# Nanobody design against RelE

Our target is the bacterial addiction module toxin RelE.

Target sequence: MKPTRRHKQFKKHFKIRIVPNKKLILQFQECLILFKAGHRGYLLNDHALTGKLAGKRAFSVAGNIRVVYEETEDVITFLDIGSHNQVYR

Starting nanobody, numbered sequentially along the chain: QVQLVESGGGLVQAGGSLRLSCAASGITDDIAFLGWYRQAPGKERELVAGITLIRGRAYYADSVKGRFTISRDNAKNTVYLQMNSLKPEDTAVYYCAALGRTVKLEFYWGQGTQVTVSS

Predicted structure:
Amino acid sequence: MKPTRRHKQFKKHFKIRIVPNKKLILQFQECLILFKAGHRGYLLNDHALTGKLAGKRAFSVAGNIRVVYEETEDVITFLDIGSHNQVYR
Amino acid sequence: QVQLVESGGGLVQAGGSLRLSCAASGITDDIAFLGWYRQAPGKERELVAGITLIRGRAYYADSVKGRFTISRDNAKNTVYLQMNSLKPEDTAVYYCAALGRTVKLEFYWGQGTQVTVSS
Repeated sequence: MKPTRRHKQFKKHFKIRIVPNKKLILQFQECLILFKAGHRGYLLNDHALTGKLAGKRAFSVAGNIRVVYEETEDVITFLDIGSHNQVYR
Repeated sequence: QVQLVESGGGLVQAGGSLRLSCAASGITDDIAFLGWYRQAPGKERELVAGITLIRGRAYYADSVKGRFTISRDNAKNTVYLQMNSLKPEDTAVYYCAALGRTVKLEFYWGQGTQVTVSS
């Protein structure tokens, strides 16, 4: 299992955008569990990003909420979390 | 100490069925995920099926969808894998795995049980 870490921006936006909403906390926790278990497909809609974010990936937490992350050979780094418009600008 | 106890492996003819069981005990953290991984000779260990214990979402590898069913006993941190319509390609060591709920999200692994499907 490849280790994960959280970028400063992810931590900041998680606190502002997710923590105030218990439902989003639970949804994120379940998606993180599936992600860590090796699920990268249909339940998470995990996909490569293009353009400005080329080289990065995203998965869905709930409705319009995405996690943006980067995967190297050694580590996965969670870069941002928020609505489509917040994380893709 | 964390213990995962698998049972139900064995030898079966193609087209047959087996049911695997895995019970988790000795865990100091809440369990967030229970699942089955398999490793065939010369291949990497792969997730076969799993279930979250928060909201009960199940995942299946494409190669087993429609043939395998994962279920759990809510009271006992026990997961079952019903394997139907078995194929020789399903031959592998099957490992039970648990993922703890703590921020570390550490995996705990069973010893493995051999499933052999003869043609």

Every structure and every gain or loss of binding we discuss comes from computation, not from measurement.

## p.Thr52Ser + p.Leu105Ile

We begin with p.Thr52Ser + p.Leu105Ile, a pair predicted to be tolerated. In CDR2, serine keeps threonine's hydrogen bond to target Glu30 but gives up its packing against Glu30 and Leu34. In CDR3, leucine rests on target Leu32 and Lys36, whereas isoleucine only grazes Ile33 and Lys36. Binder Arg55 loses its salt bridge to Glu30 while binder Tyr59 gains a hydrogen bond there, perhaps compensating. The starting design remains our template.

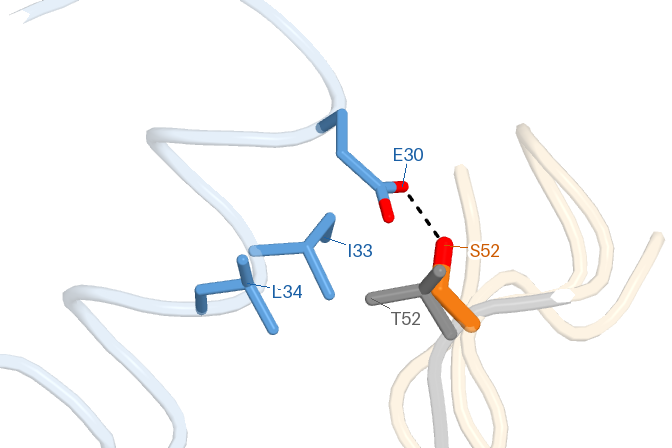
Here p.Thr52Ser appears near target Glu30, Ile33 and Leu34, with the old side chain gray, the new one orange and target residues blue. Dashes in these pictures mark polar contacts in a single prediction; only those that persist from model to model count as bonds in the text.

## p.Phe33Val

With p.Phe33Val, we get a poorer predicted binder. The CDR1 phenylalanine covers Ile33 and Ala37 on a target helix, and the variant has no reliable placement. Valine is probably too short to span that hydrophobic patch, so phenylalanine stays.

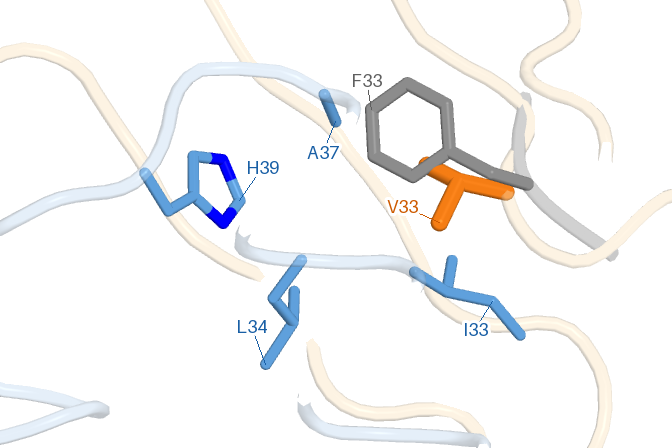
The p.Phe33Val variant is laid onto the template's pose beside target Ile33, Leu34, Ala37 and His39.

## p.Tyr59Ser

The change p.Tyr59Ser is predicted to be damaging. This CDR2 tyrosine lies against a target loop at His39, Tyr42 and Leu43. With serine the model cannot settle on a complex, plausibly because so much nonpolar surface is gone. We keep the template.

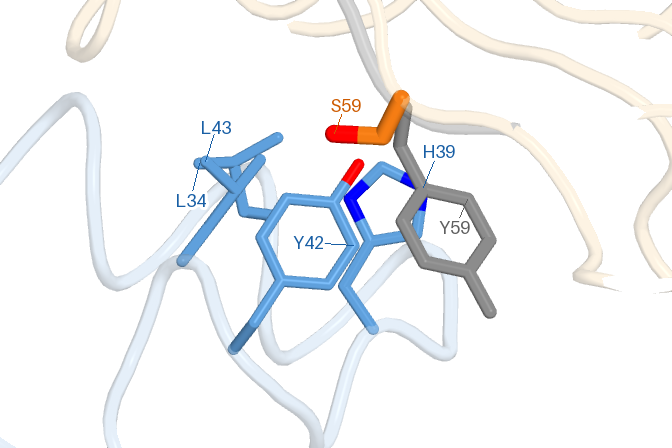
We see p.Tyr59Ser superimposed on the template's pose, with target Leu34, His39, Tyr42 and Leu43.

## p.Lys104Tyr

In CDR3, p.Lys104Tyr is expected to give a weaker binder. The lysine merely brushes target Lys36, yet tyrosine leaves the docking uncertain. The contacts don't explain this, and we drop the change.

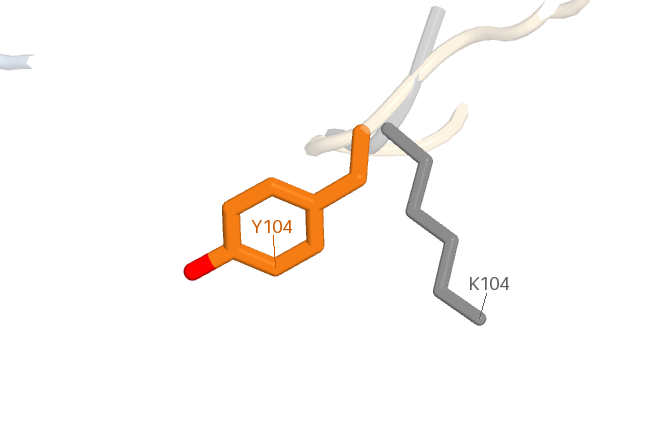
The p.Lys104Tyr variant sits on the template's pose, with no target residue near enough to draw.

## p.Ala32Ile

Now take p.Ala32Ile in CDR1, a poorer predicted binder. Alanine sits against target Ile33, while isoleucine yields no dependable arrangement. Branching next to the backbone may fit badly here. The template stands.

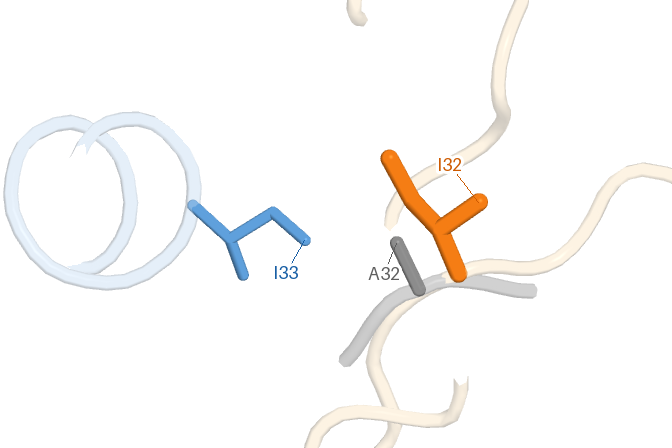
This view shows p.Ala32Ile beside target Ile33.

## p.Arg55Leu + p.Arg57Phe

Together, p.Arg55Leu + p.Arg57Phe are predicted to be damaging. Both CDR2 arginines lean on target Glu30, and Arg55 forms a salt bridge with it. Their replacements leave the complex poorly defined. Removing positive charge beside an acid is a likely cause, though we cannot separate the changes. Neither is kept.

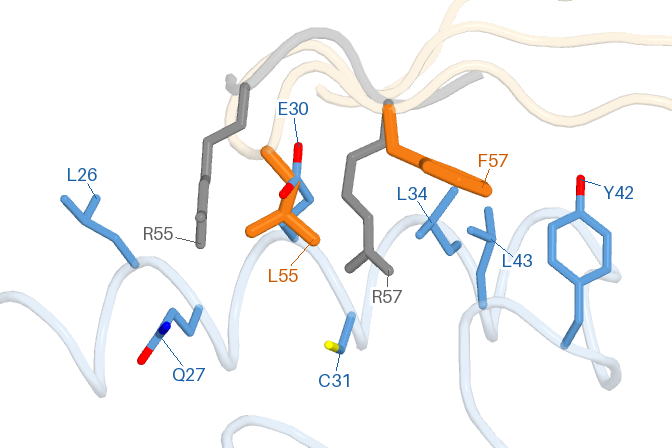
Here p.Arg55Leu + p.Arg57Phe are overlaid on the template's pose, near target residues including Leu26, Glu30, Leu34 and Leu43.

## p.Tyr59Met

Back in CDR2, p.Tyr59Met is expected to be a stronger binder. Of tyrosine's target partners, His39, Tyr42 and Leu43, methionine retains only His39, while the binder's framework Leu47 gains contact with target Gly38. Perhaps a flexible nonpolar chain lets this loop seat better while supplying bulk that serine lacks. This becomes our template.

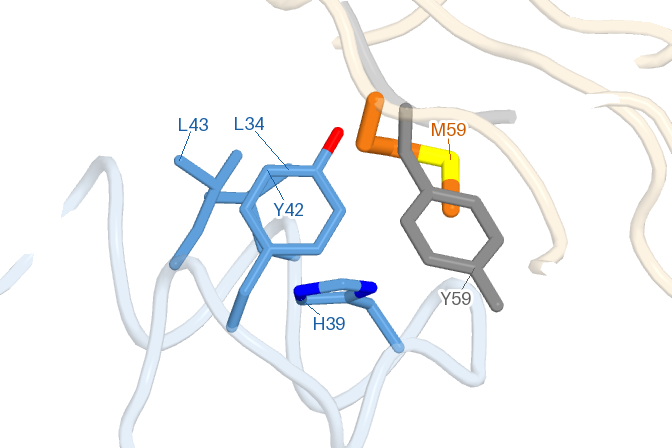
We see p.Tyr59Met among target Leu34, His39, Tyr42 and Leu43.

## p.Ala32Met + p.Ala58Ser

The pair p.Ala32Met + p.Ala58Ser is predicted to be tolerated. Methionine meets target Ile33 as alanine does, and in CDR2 serine, like alanine, only skims target Tyr42 and Leu43. So position 32 can hold a longer, unbranched chain, but we leave the template as it is.

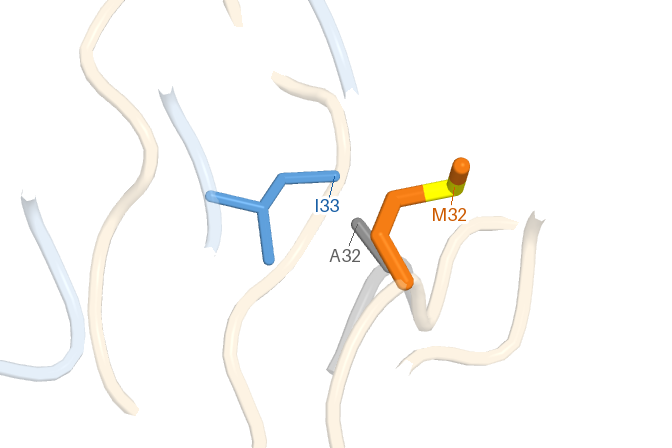
The change p.Ala32Met is shown next to target Ile33.

## p.Gly56Ser + p.Arg57Leu

For p.Gly56Ser + p.Arg57Leu, we expect a much weaker binder. In the template's CDR2, Gly56 grazes target Glu30, and Arg57 lies against Glu30 and Leu43. The variant finds no convincing position. Either glycine's backbone freedom or arginine's charge could be what is missed, and we retain both.

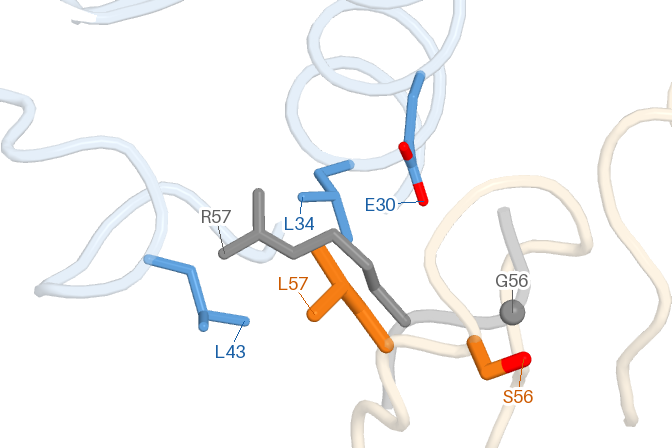
Here are p.Gly56Ser + p.Arg57Leu, with target Glu30, Leu34 and Leu43.

## p.Ala32Lys + p.Thr52Val

Combining p.Ala32Lys + p.Thr52Val is predicted to be advantageous. Lysine preserves the contact with target Ile33, presumably through its hydrocarbon stem. Valine gives up threonine's hydrogen bond to target Glu30 but packs against Ile33 as well as Glu30 and Leu34. Binder Met59 also reaches Leu34, while binder Arg55 and Arg57 lose some contact with Glu30. Better hydrophobic coverage may outweigh those losses, although neither change can claim the credit alone. We carry both forward.

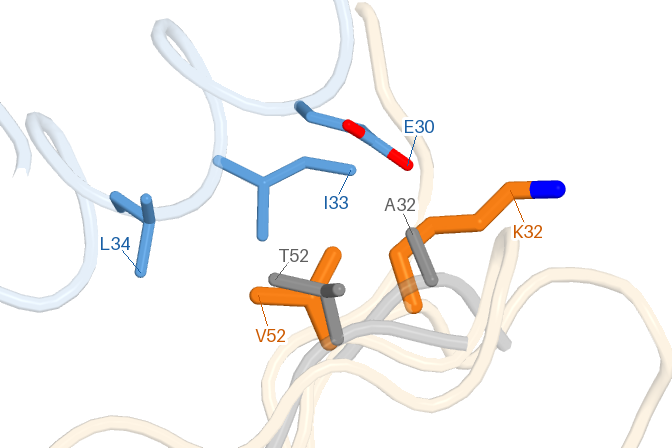
This close-up shows p.Ala32Lys + p.Thr52Val with target Glu30, Ile33 and Leu34.

## p.Lys32Leu

From this template, p.Lys32Leu is a poorer predicted binder. Both side chains touch target Ile33, but other contacts shift: binder Val52 and Ile54 leave target Glu30, and binder Phe107 replaces Leu99 against target Lys36. As with isoleucine, a branched chain may suit this spot less well. Lysine stays.

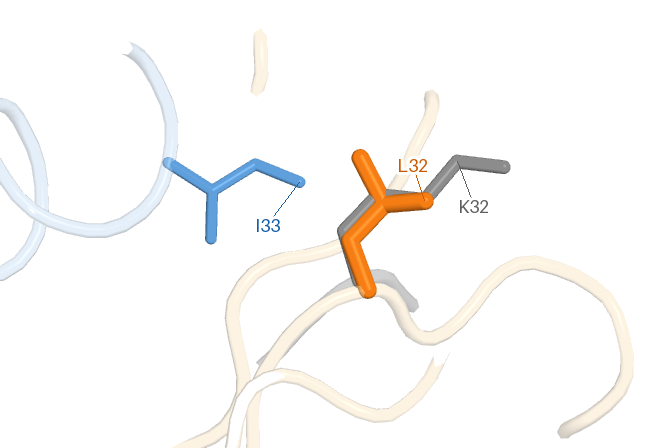
We see p.Lys32Leu alongside target Ile33.

## p.Gly100Arg

The change p.Gly100Arg is predicted to be severely damaging. This CDR3 glycine has no lasting contact with the target, yet arginine leaves no trustworthy complex. Contacts offer no explanation, though the loop may need glycine's flexibility or small size. The template is unchanged.

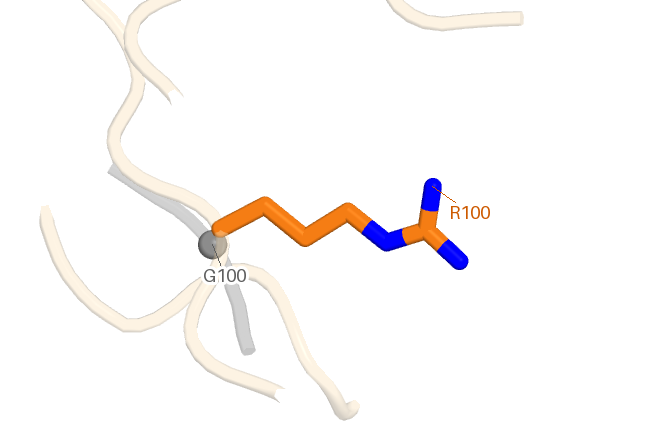
The p.Gly100Arg variant is placed on the template's pose, with no target residue within drawing range.

## p.Leu99Ser

Next door in CDR3, p.Leu99Ser is expected to be a far weaker binder. Leucine nestles against target Lys36 and Ala37, and with serine the binding mode becomes uncertain. A small polar group probably cannot replace that nonpolar packing, so we keep leucine.

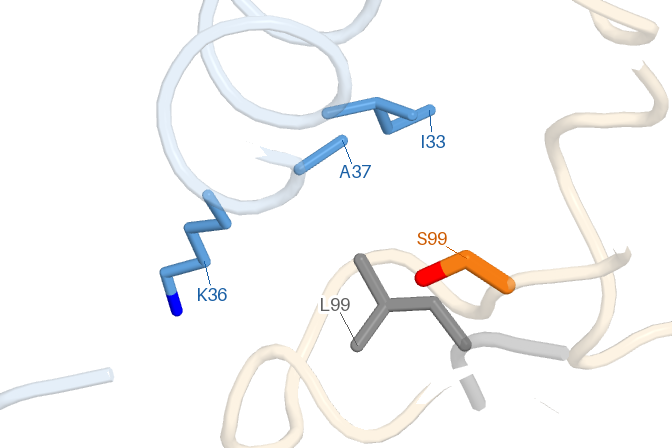
Here p.Leu99Ser appears with target Ile33, Lys36 and Ala37.

## p.Leu105Trp

With p.Leu105Trp, we have a much better predicted binder. In this template, leucine contacts only target Lys36. Tryptophan spreads across target Met1, Leu32, Ile33 and Lys36. Its broad ring system seems to cover a largely nonpolar patch that leucine and isoleucine reach only in part. We adopt it as the template.

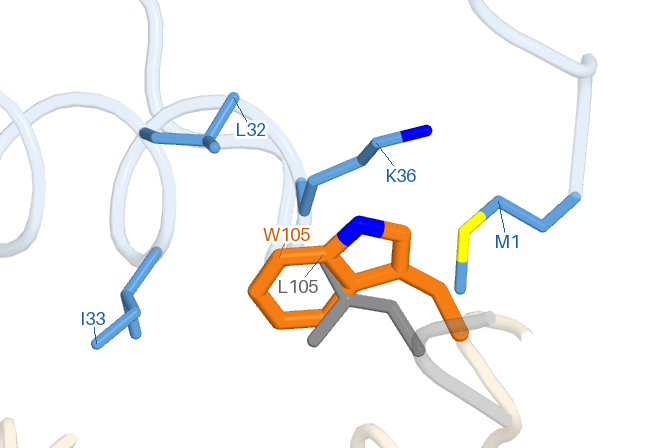
The change p.Leu105Trp is shown among target Met1, Leu32, Ile33 and Lys36.

## p.Phe33Val + p.Leu99Phe

The combination p.Phe33Val + p.Leu99Phe is predicted to be strongly damaging. Phe99 adds target Met1 and Ile33 to leucine's partners, Lys36 and Ala37, but Val33 loses target Ala37 and hardly reaches Ile33. Binder Val52 slips off target Ile33 and Leu34, and binder Tyr37 moves its hydrogen bond from the backbone of target Ala37 to His39. A new salt bridge from binder Arg57 to target Glu30 is evidently not enough. Since p.Phe33Val is also unfavorable alone, we cannot blame Phe99 specifically. We keep neither.

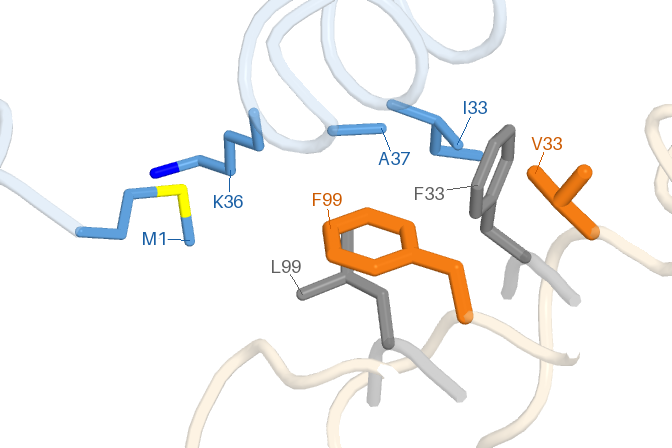
We see p.Phe33Val + p.Leu99Phe with target Met1, Ile33, Lys36 and Ala37.

## p.Trp105His

Returning to position 105, p.Trp105His is a far poorer predicted binder. Histidine keeps only target Lys36, losing Met1, Leu32 and Ile33, and binder Leu99 also lets go of target Lys36 and Ala37. A smaller, more polar ring apparently cannot cover this patch. Tryptophan stays.

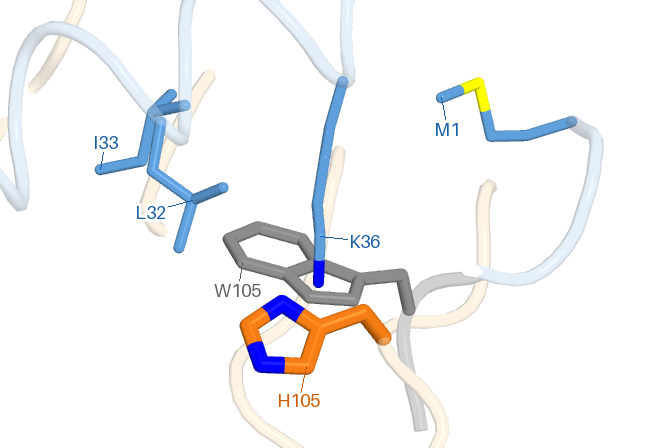
Here p.Trp105His is drawn with target Met1, Leu32, Ile33 and Lys36.

## p.Lys32Gly

In CDR1, p.Lys32Gly is expected to give a weaker binder. Glycine scarcely reaches target Ile33, where lysine packs, although binder Arg101 now touches it. Some side chain here seems useful, and we retain lysine.

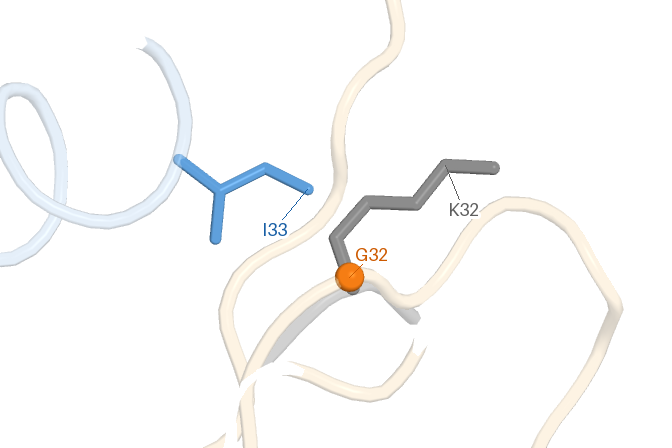
This view shows p.Lys32Gly near target Ile33.

## p.Leu99Lys

We predict p.Leu99Lys to be highly damaging. Leucine's packing against target Lys36 and Ala37 gives way to an unresolved binding mode. A positive charge is probably unwelcome beside Lys36 and, as with serine, hydrophobic contact may be lost. The template stands.

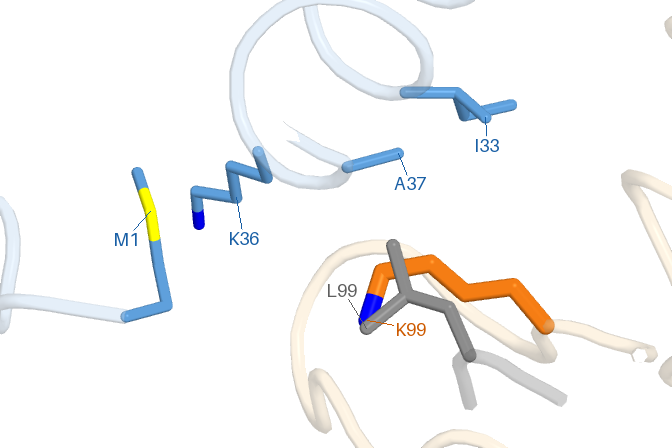
The change p.Leu99Lys appears with target Met1, Ile33, Lys36 and Ala37.

## What this target wants

Our best design carries p.Ala32Lys + p.Thr52Val + p.Tyr59Met + p.Leu105Trp. It is expected to be a much stronger binder than the starting nanobody, and its interface is modelled with confidence.

Final sequence: QVQLVESGGGLVQAGGSLRLSCAASGITDDIKFLGWYRQAPGKERELVAGIVLIRGRAMYADSVKGRFTISRDNAKNTVYLQMNSLKPEDTAVYYCAALGRTVKWEFYWGQGTQVTVSS

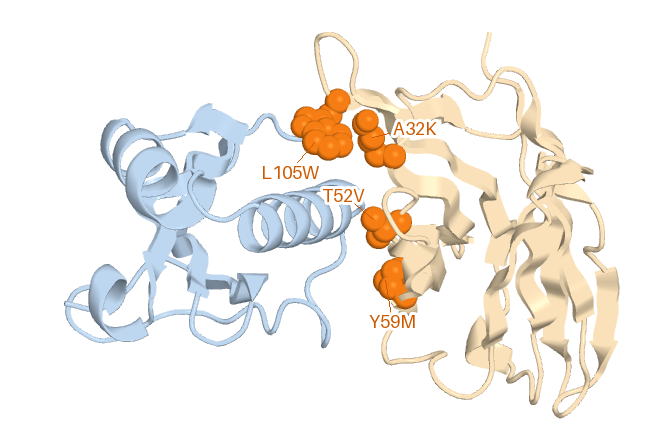
The whole final complex shows the target in pale blue and the binder in pale orange, with side chains that differ from the start as orange spheres.

The predictions favor hydrophobic coverage of the target helix around Ile33, Leu34, Lys36 and Ala37. On the binder, that means an aromatic at 33, leucine at 99 and, most clearly, tryptophan at 105, which also reaches target Met1 and Leu32. Binder Val52, Ile54 and Phe107 extend this coverage. At 32, the models prefer an unbranched chain such as lysine, and at 59, flexible methionine against target Leu34 and His39.

Polar contacts frame this patch: binder Arg55 forms a salt bridge with target Glu30, and framework Tyr37 hydrogen-bonds to the backbone of target Ala37. Framework Leu47, Tyr60 and Lys65 meet the target loop at His39 and Tyr42.

Finally, the predictions argue against shrinking binder positions 33 or 105, putting serine at 59 or 99, placing positive charge at 99, or making the CDR2 arginines hydrophobic. They also favor keeping Gly100 and Lys104, even though these make little or no contact with the target.